Editing a nanobody against a cyanophage beta-barrel protein

The target, a cyanophage outer membrane protein-like beta-barrel domain-containing protein: MIKVLAVAVSGVLAGSAAWAGPYVNVENNAGYSGGDYLGATTDFHVGFEGAQDVYSYYVQGGPAYSSPQGEDGEFELSGKIGGNVQATDQFGVYGELSFITADEDPSVGSKIGVKYSF

The starting binder, a nanobody: QVQLQESGGGLVQPGGSLRLSCAASGSDFEKYLFGWYRQAPGKQREQVATINSVGYTGYADSVKGRFTISRDNAKNTVYLQMNSLKPEDTAVYYCNAVLVRDPGDFDSSWGQGTQVTVSS

Backbone model:
Amino acid sequence: MIKVLAVAVSGVLAGSAAWAGPYVNVENNAGYSGGDYLGATTDFHVGFEGAQDVYSYYVQGGPAYSSPQGEDGEFELSGKIGGNVQATDQFGVYGELSFITADEDPSVGSKIGVKYSF
Amino acid sequence: QVQLQESGGGLVQPGGSLRLSCAASGSDFEKYLFGWYRQAPGKQREQVATINSVGYTGYADSVKGRFTISRDNAKNTVYLQMNSLKPEDTAVYYCNAVLVRDPGDFDSSWGQGTQVTVSS
């Protein structure tokens, strides 16, 4: 998993010219279980994105307001980096690493997937 | 997934101008990063201009100052204004659209290409 993501990211960075440039992103992600609200995180990110040929990438980070249900919210630091490869007109591969800080250990996430477009 | 159709290519003399259009069909046009690429016979395809969802643009050194990329979100169309054309600009020009930041929904689509020929 880590080697596959590292190769995909390295390929994007090594083979691409990133002319697309900067962006800002404010996003709220709320969680529910069986209709019960679990809490939300609001990210206030700046980032950079780019694409060349079959490759594309993004990196973003900034403050995050984490407000678990029934608890006081706190500001944390969060970020993510991801990339995509359109291997054929119908077949793509993507990956993402993400993190958010917390009082104890940071939460780290990963995503790897394939997409087939009919 | 977005469908792309280029138009506006043709034969032009050195020093002339052409405006390429890339009409997009599908949803979420404003979220896409667009690029114009070109490929001459026997050469690798090269990226000549890009424009991201917020309008930030980039250009290859070989076309900077002569080419201008723009987008019209109301018409779902991307343009490449090409001025001061040179024989070296002769190529098939391709439009590309990428939905970058939604990994499960990422999309990369290409048009069929339009020929630009700069010749005396």

The site lies mainly on the target's strands and includes aromatic residues (W19, Y23, Y58, Y94) and charged ones (E49, D53, K115). All three of the binder's CDR loops reach it, as does part of the framework. Numbering runs sequentially along each chain rather than by an antibody scheme.

Every structure and binding effect here comes from computer prediction, not measurement. Each trial edits the parent, the best binder so far, and is compared with it.

What is the verdict on S53G with V98L: tighter, looser or the same? Much looser, by prediction. Glycine gives up the binder's faint CDR2 contact with target E49. In CDR3, valine rests against target A51, whereas the longer leucine only grazes target A51 and S56. Binder Y37 also loses its hold on target D53, so the disturbance spreads beyond the edited positions. The start remains the parent.

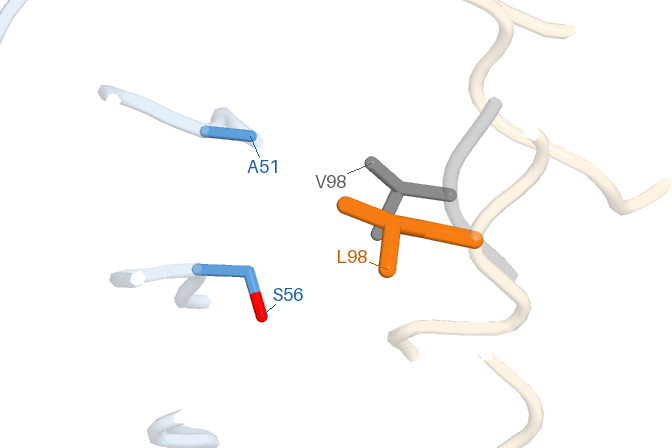
V98L beside target A51 and S56, with the old side chain gray, the new one orange and target residues blue, as in all the close-ups. The close-ups each come from a single predicted structure, whose polar contacts are dashed; the text goes by what most predictions agree on, which may be fewer bonds.

Were the binder to carry R101S and S108L, both in CDR3, how would it fare? Likely worse than the parent. The arginine lies against target Y23 and Y58 and forms a salt bridge with target E49; serine is too short to replace it. Leucine keeps contact with target Q86 and adds target V54, but the backbone hydrogen bond to Q86 goes. Binder D102 also ends up near target E27, an unfavorable pairing of negative charges.

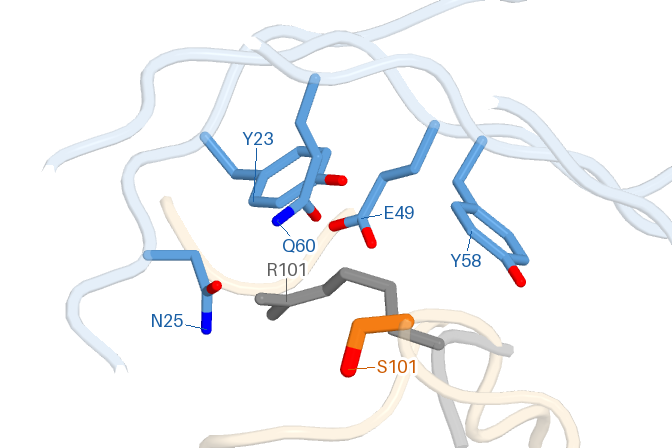
R101S with target Y23, N25, E49, Y58 and Q60.

Y56L with V98Y: keep or toss? Toss; predicted binding worsens sharply. In CDR2, leucine keeps the old tyrosine's contact with target P22 but not G21. The new tyrosine at 98 spans target A51, Q52 and D53 and hydrogen-bonds to the D53 backbone. Meanwhile binder Y37 stops packing against D53, and binder N52 loses its hydrogen bond to target E49. New contacts may come at the expense of established ones.

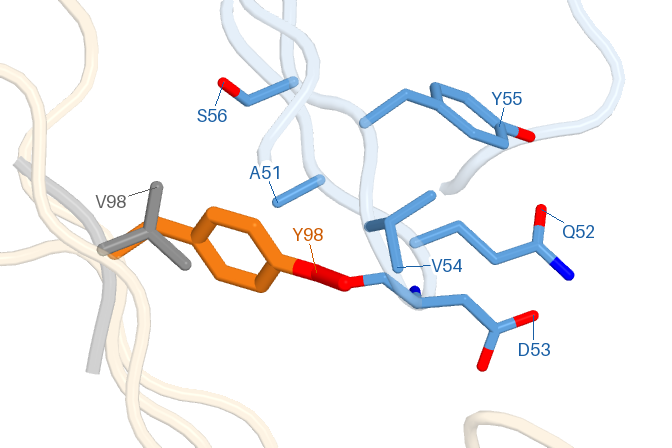
V98Y along the target stretch from A51 to S56.

Should L33N with S53H be avoided? Yes, predicted binding drops steeply. In the parent, the CDR1 leucine covers target E49 and G50, and the serine just reaches E49. The edited binder cannot be placed reliably on the target, so there are no new contacts to interpret.

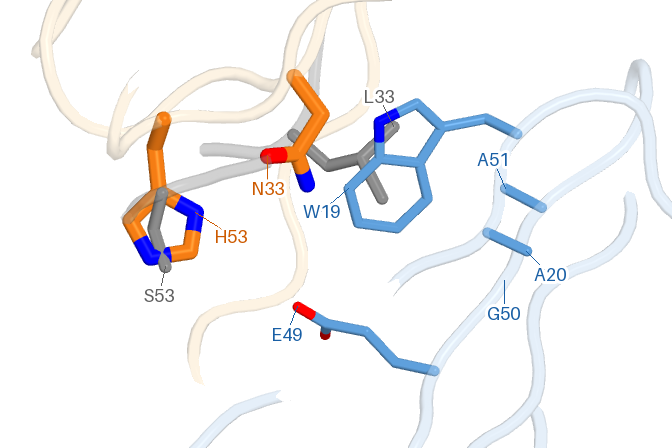
L33N and S53H with target W19, A20, E49, G50 and A51.

What happens when the binder carries R101I and S108T? Binding probably deteriorates a great deal. Isoleucine cannot form the salt bridge and only brushes target E49, Y58, Q60 and K80, while threonine hardly reaches target Q86. As with R101S, binder V100 leaves target Y57 and Y58, and binder D102 nears target E27. The arginine may help hold the surrounding loop in place.

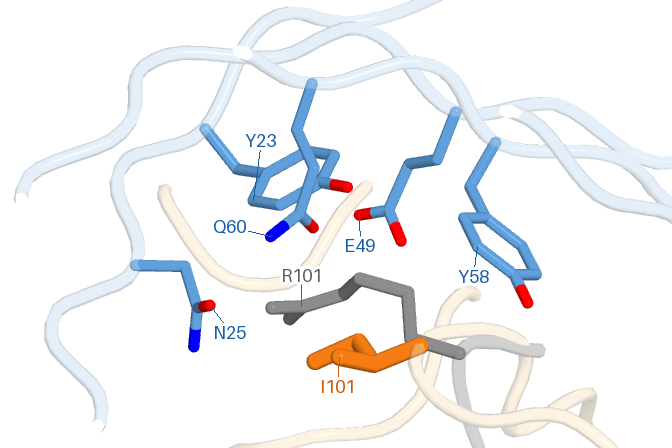
R101I with target Y23, N25, E49, Y58 and Q60.

Is binding tighter, looser or the same with S53V and Y56F? Looser, in the model. Valine makes a backbone hydrogen bond to target E49, but lacks a hydroxyl to offer the carboxylate. Phenylalanine stays on target P22 and loses G21. These modest contact changes do not clearly explain the decline.

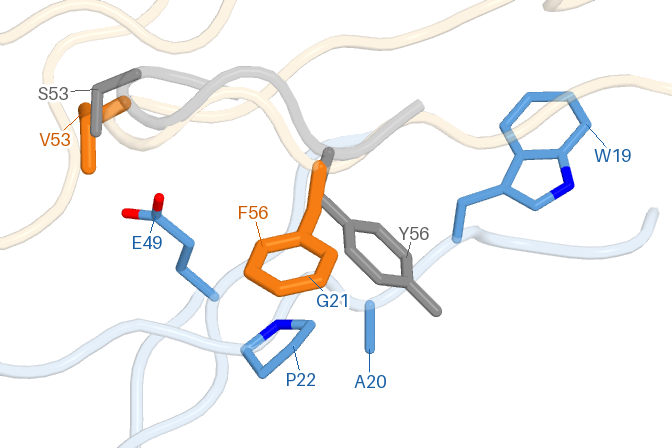
Y56F and S53V with target W19 through P22 and E49.

How would a binder with N52Q and Y56I compare with the parent? Likely far worse. The parent's CDR2 asparagine hydrogen-bonds to both target E49 and the target P22 backbone, with the tyrosine lying over G21 and P22. The variant has no dependable modelled position. Glutamine's extra carbon may spoil the bonding geometry, but the isoleucine could equally be responsible.

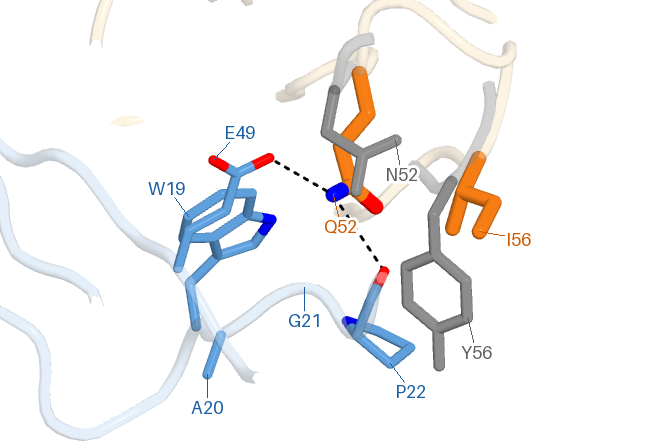
N52Q and Y56I with target W19 through P22 and E49.

Keep or toss Y56D with F106L? Toss; computed binding weakens. Aspartate retains only target P22. In CDR3, the phenylalanine covers target N84, V85, Q86, G92 and Y94 and makes a backbone hydrogen bond to target K115. Leucine keeps N84, G92 and Y94 but loses the rest. Both positions give up contact, and either could account for the loss.

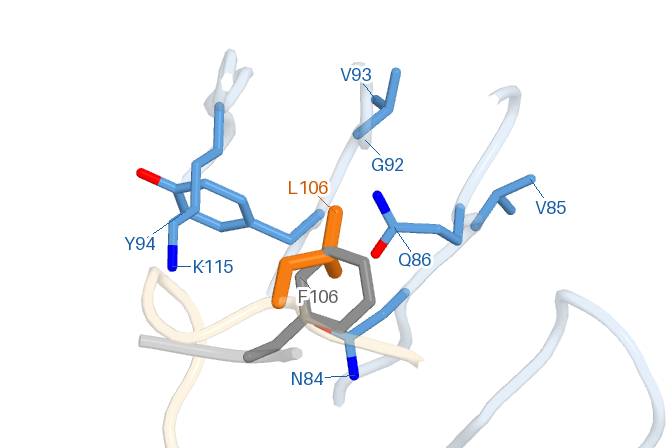
F106L with target N84 through Q86, G92 through Y94, and K115.

Should V54A with G104P be avoided? No, it boosts predicted binding, and this design becomes the parent. In CDR2, valine only skims target P22, whereas alanine settles against target Y23. In CDR3, proline turns glycine's glancing contacts into packing on target Y94 and a backbone hydrogen bond to target K115. Proline rings suit aromatic faces and may also stiffen a loop. Binder N52 gains a hydrogen bond to the target G21 backbone as well.

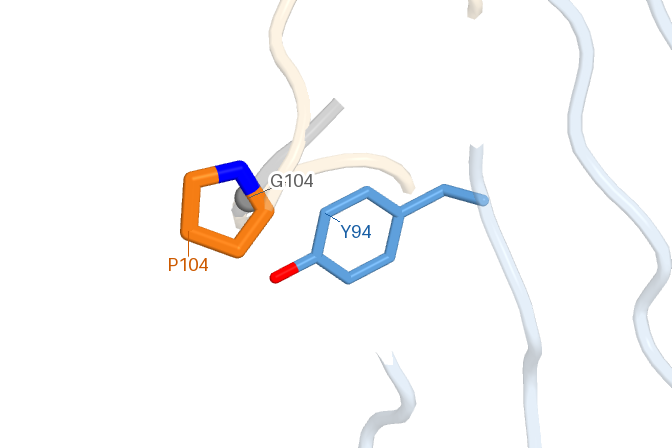
G104P beside target Y94.

What becomes of binding with T50F and Y56F? It probably improves, and both edits pass into the new parent. At CDR2 position 50, threonine contacts only target W19, while phenylalanine extends over W19, A20 and G50, where small side chains plausibly leave room for a ring. Binder F56 again keeps target P22 and loses G21. The gain comes despite losing the salt bridge from binder R45 to target D53. Y56F has now accompanied both a loss and a gain, so it cannot be judged by either pair alone.

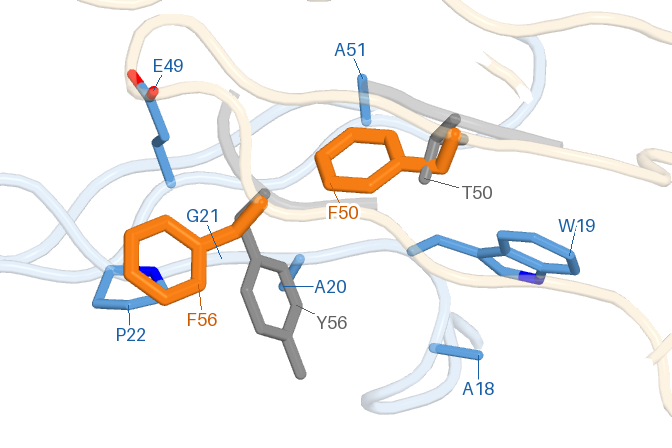
T50F and Y56F with target A18 through P22, E49 and A51.

What is the verdict on R101F with P104R? Predicted binding is looser. Phenylalanine lies against target Y23 and N25, but gives up target Y58 and the E49 salt bridge. The arginine at 104 abandons the proline's contacts and sits near target K111, which probably repels it. Binder F106 also slips off target G92 and Y94.

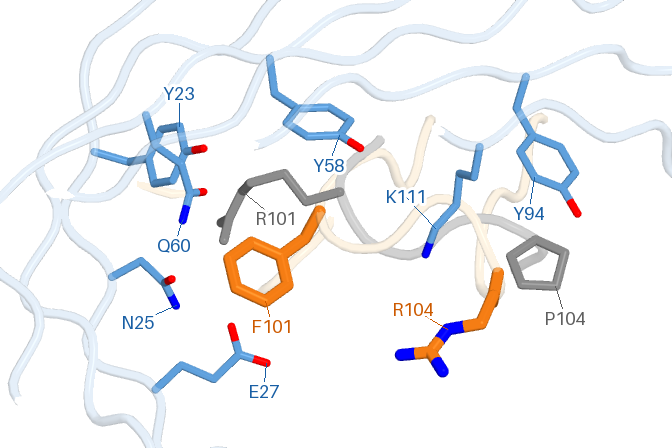
R101F and P104R with target Y23, N25, E27, Y58, Q60, Y94 and K111.

Were the binder to carry V98P and S108T, how would it fare? Likely on par with the parent, which stays. Proline meets target A51 as valine does, and threonine meets target Q86 as serine does. Set beside the leucine and tyrosine trials, this suggests that binder position 98 suits a compact side chain.

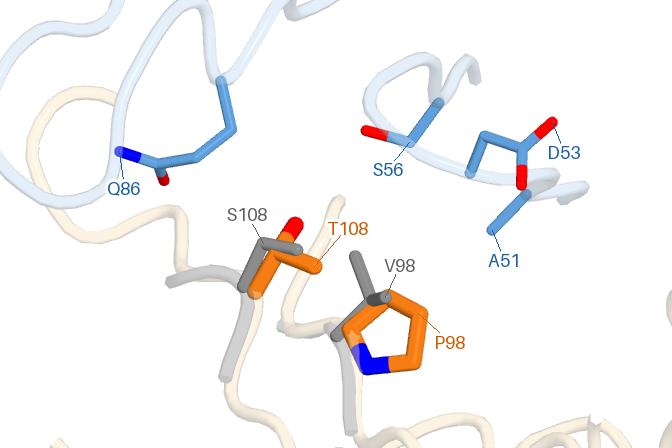
S108T and V98P with target A51, D53, S56 and Q86.

V100P with S108T: keep or toss? Either; predicted binding is about level, and the parent is retained. The CDR3 proline loses valine's contact with target S56 but preserves the backbone hydrogen bond to target N84. Threonine again rests on target Q86.

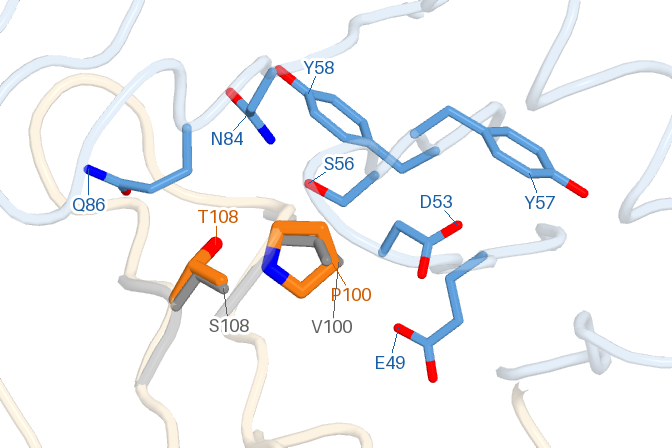
V100P and S108T with target E49, D53, S56 through Y58, N84 and Q86.

Should L33S with S53F be avoided? Yes, modelled binding falls a long way. Serine at 33 trades leucine's packing on target E49 and G50 for a hydrogen bond to E49. Phenylalanine makes the opposite trade, lying against target Y23 and E49 where this parent's S53 hydrogen-bonds to E49. Binder Y37 loses target D53 too. It seems to matter which position supplies the polar group.

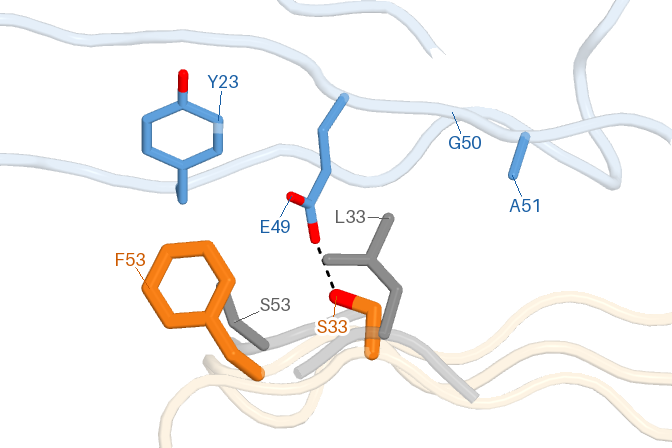
S53F and L33S with target Y23, E49, G50 and A51.

What happens with G58W and V100H? Binding probably deteriorates. In CDR2, tryptophan replaces glycine's faint contacts with packing on target A18 and W19 and a hydrogen bond to the A18 backbone. Histidine hydrogen-bonds to target E49 and S56, giving up the bond to N84. However, binder Q47 and A60 leave target W19, and binder N52 loses its bond to E49. The larger side chains may be displacing useful neighbors.

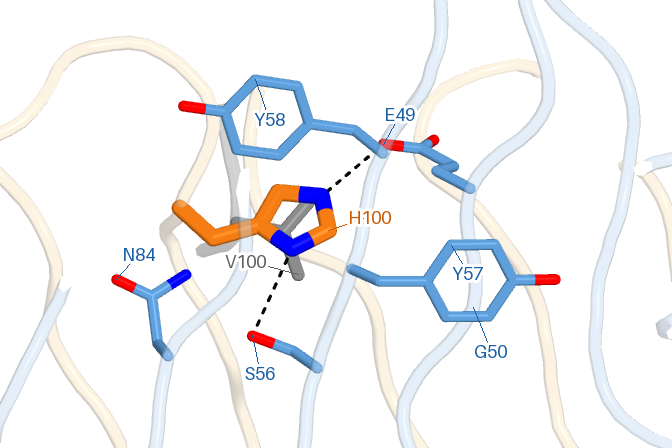
V100H with target E49, G50, S56 through Y58, and N84.

Tighter, looser or the same with F56M and R101Q? Much looser, by prediction. Methionine keeps the contact with target P22. Glutamine retains target Y23 but loses Y58, and offers target E49 a neutral hydrogen bond in place of a salt bridge. Once more binder N52 loses its bond to E49 and binder D102 approaches target E27. Polarity without the charge appears insufficient at 101.

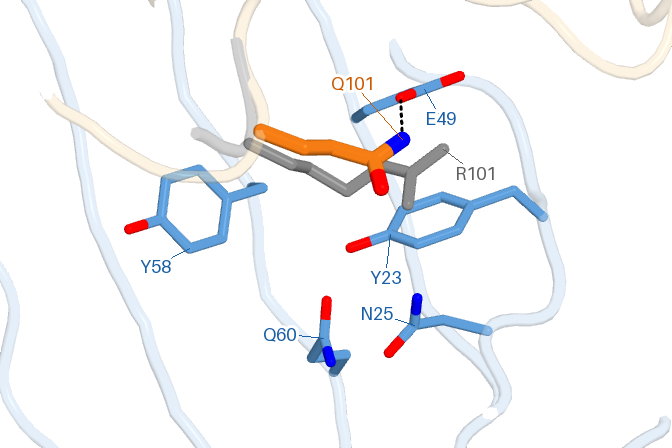
R101Q with target Y23, N25, E49, Y58 and Q60.

How would the binder fare with A54I and N96G? Likely far worse than the parent. Isoleucine meets target Y23 just as alanine does, and glycine removes only a marginal CDR3 contact with target D53. The contacts do not explain so large a drop.

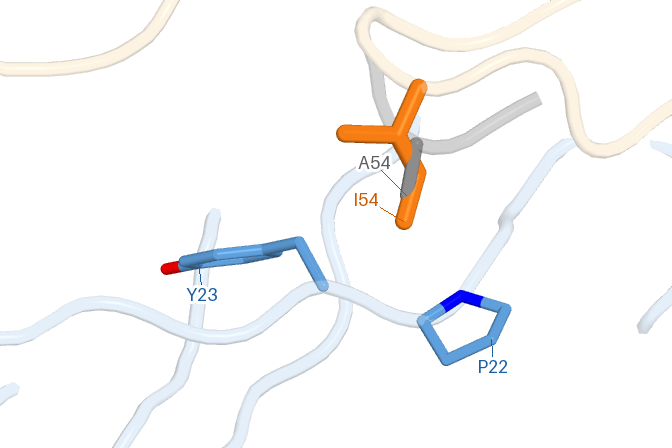
A54I beside target P22 and Y23.

G58A with F106I: keep or toss? Keep; predicted binding improves, and both edits are carried forward. Alanine makes steady contact with target W19 where glycine scarcely reaches, and binder Q47 and A60 stay on that ring. Isoleucine preserves this parent's contacts with target N84, G92, Y94 and K115, including the backbone hydrogen bond, so a ring appears unnecessary here. Binder V100 gains target Y57 and Y58, though backbone bonds from binder V100 and P104 are lost.

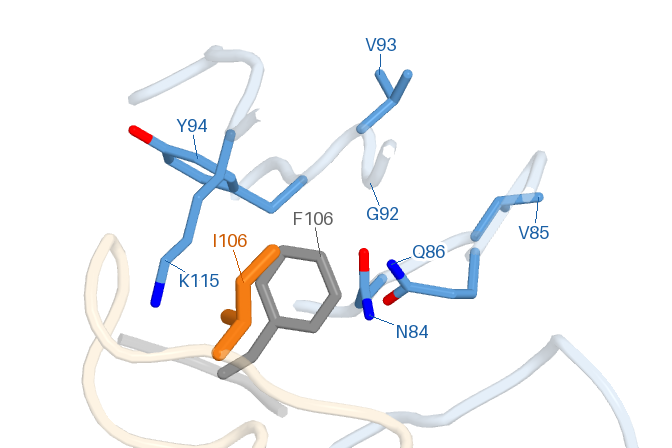
F106I with target N84 through Q86, G92 through Y94, and K115.

The best design overall carries T50F, V54A, Y56F, G58A, G104P and F106I. It is predicted to bind far better than the start, with a confidently modelled interface.

Its sequence: QVQLQESGGGLVQPGGSLRLSCAASGSDFEKYLFGWYRQAPGKQREQVAFINSAGFTAYADSVKGRFTISRDNAKNTVYLQMNSLKPEDTAVYYCNAVLVRDPPDIDSSWGQGTQVTVSS

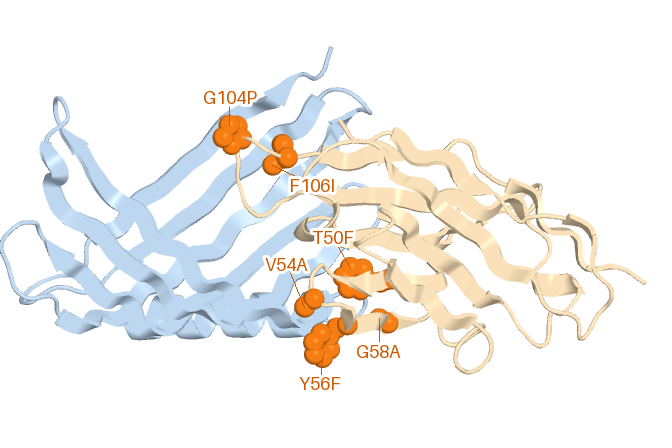
The whole final complex, with the target pale blue, the binder pale orange and side chains that differ from the start as orange spheres.

Because edits came in pairs, preferences at single positions are inferences. Around target E49, the predictions favor binder R101 for its charge and its reach to target Y23 and Y58, N52 and S53 for hydrogen bonds, and L33 for nonpolar cover. Along target W19 through Y23, they favor aromatic rings at binder 50 and 56 and small alanines at 54 and 58. Near target Y94, they favor proline at binder 104 and a hydrophobic residue at 106 that keeps the backbone bond to target K115. Compact side chains suit binder 98 and 100, serine or threonine suits 108, and binder Y37 is best left against target D53.

The predictions disfavor replacing binder R101, N52, S53 or L33, adding much bulk at binder 54, 58, 98 or 100, and placing like charges near target E27 or K111. A new contact is worth weighing against whatever its neighbors lose.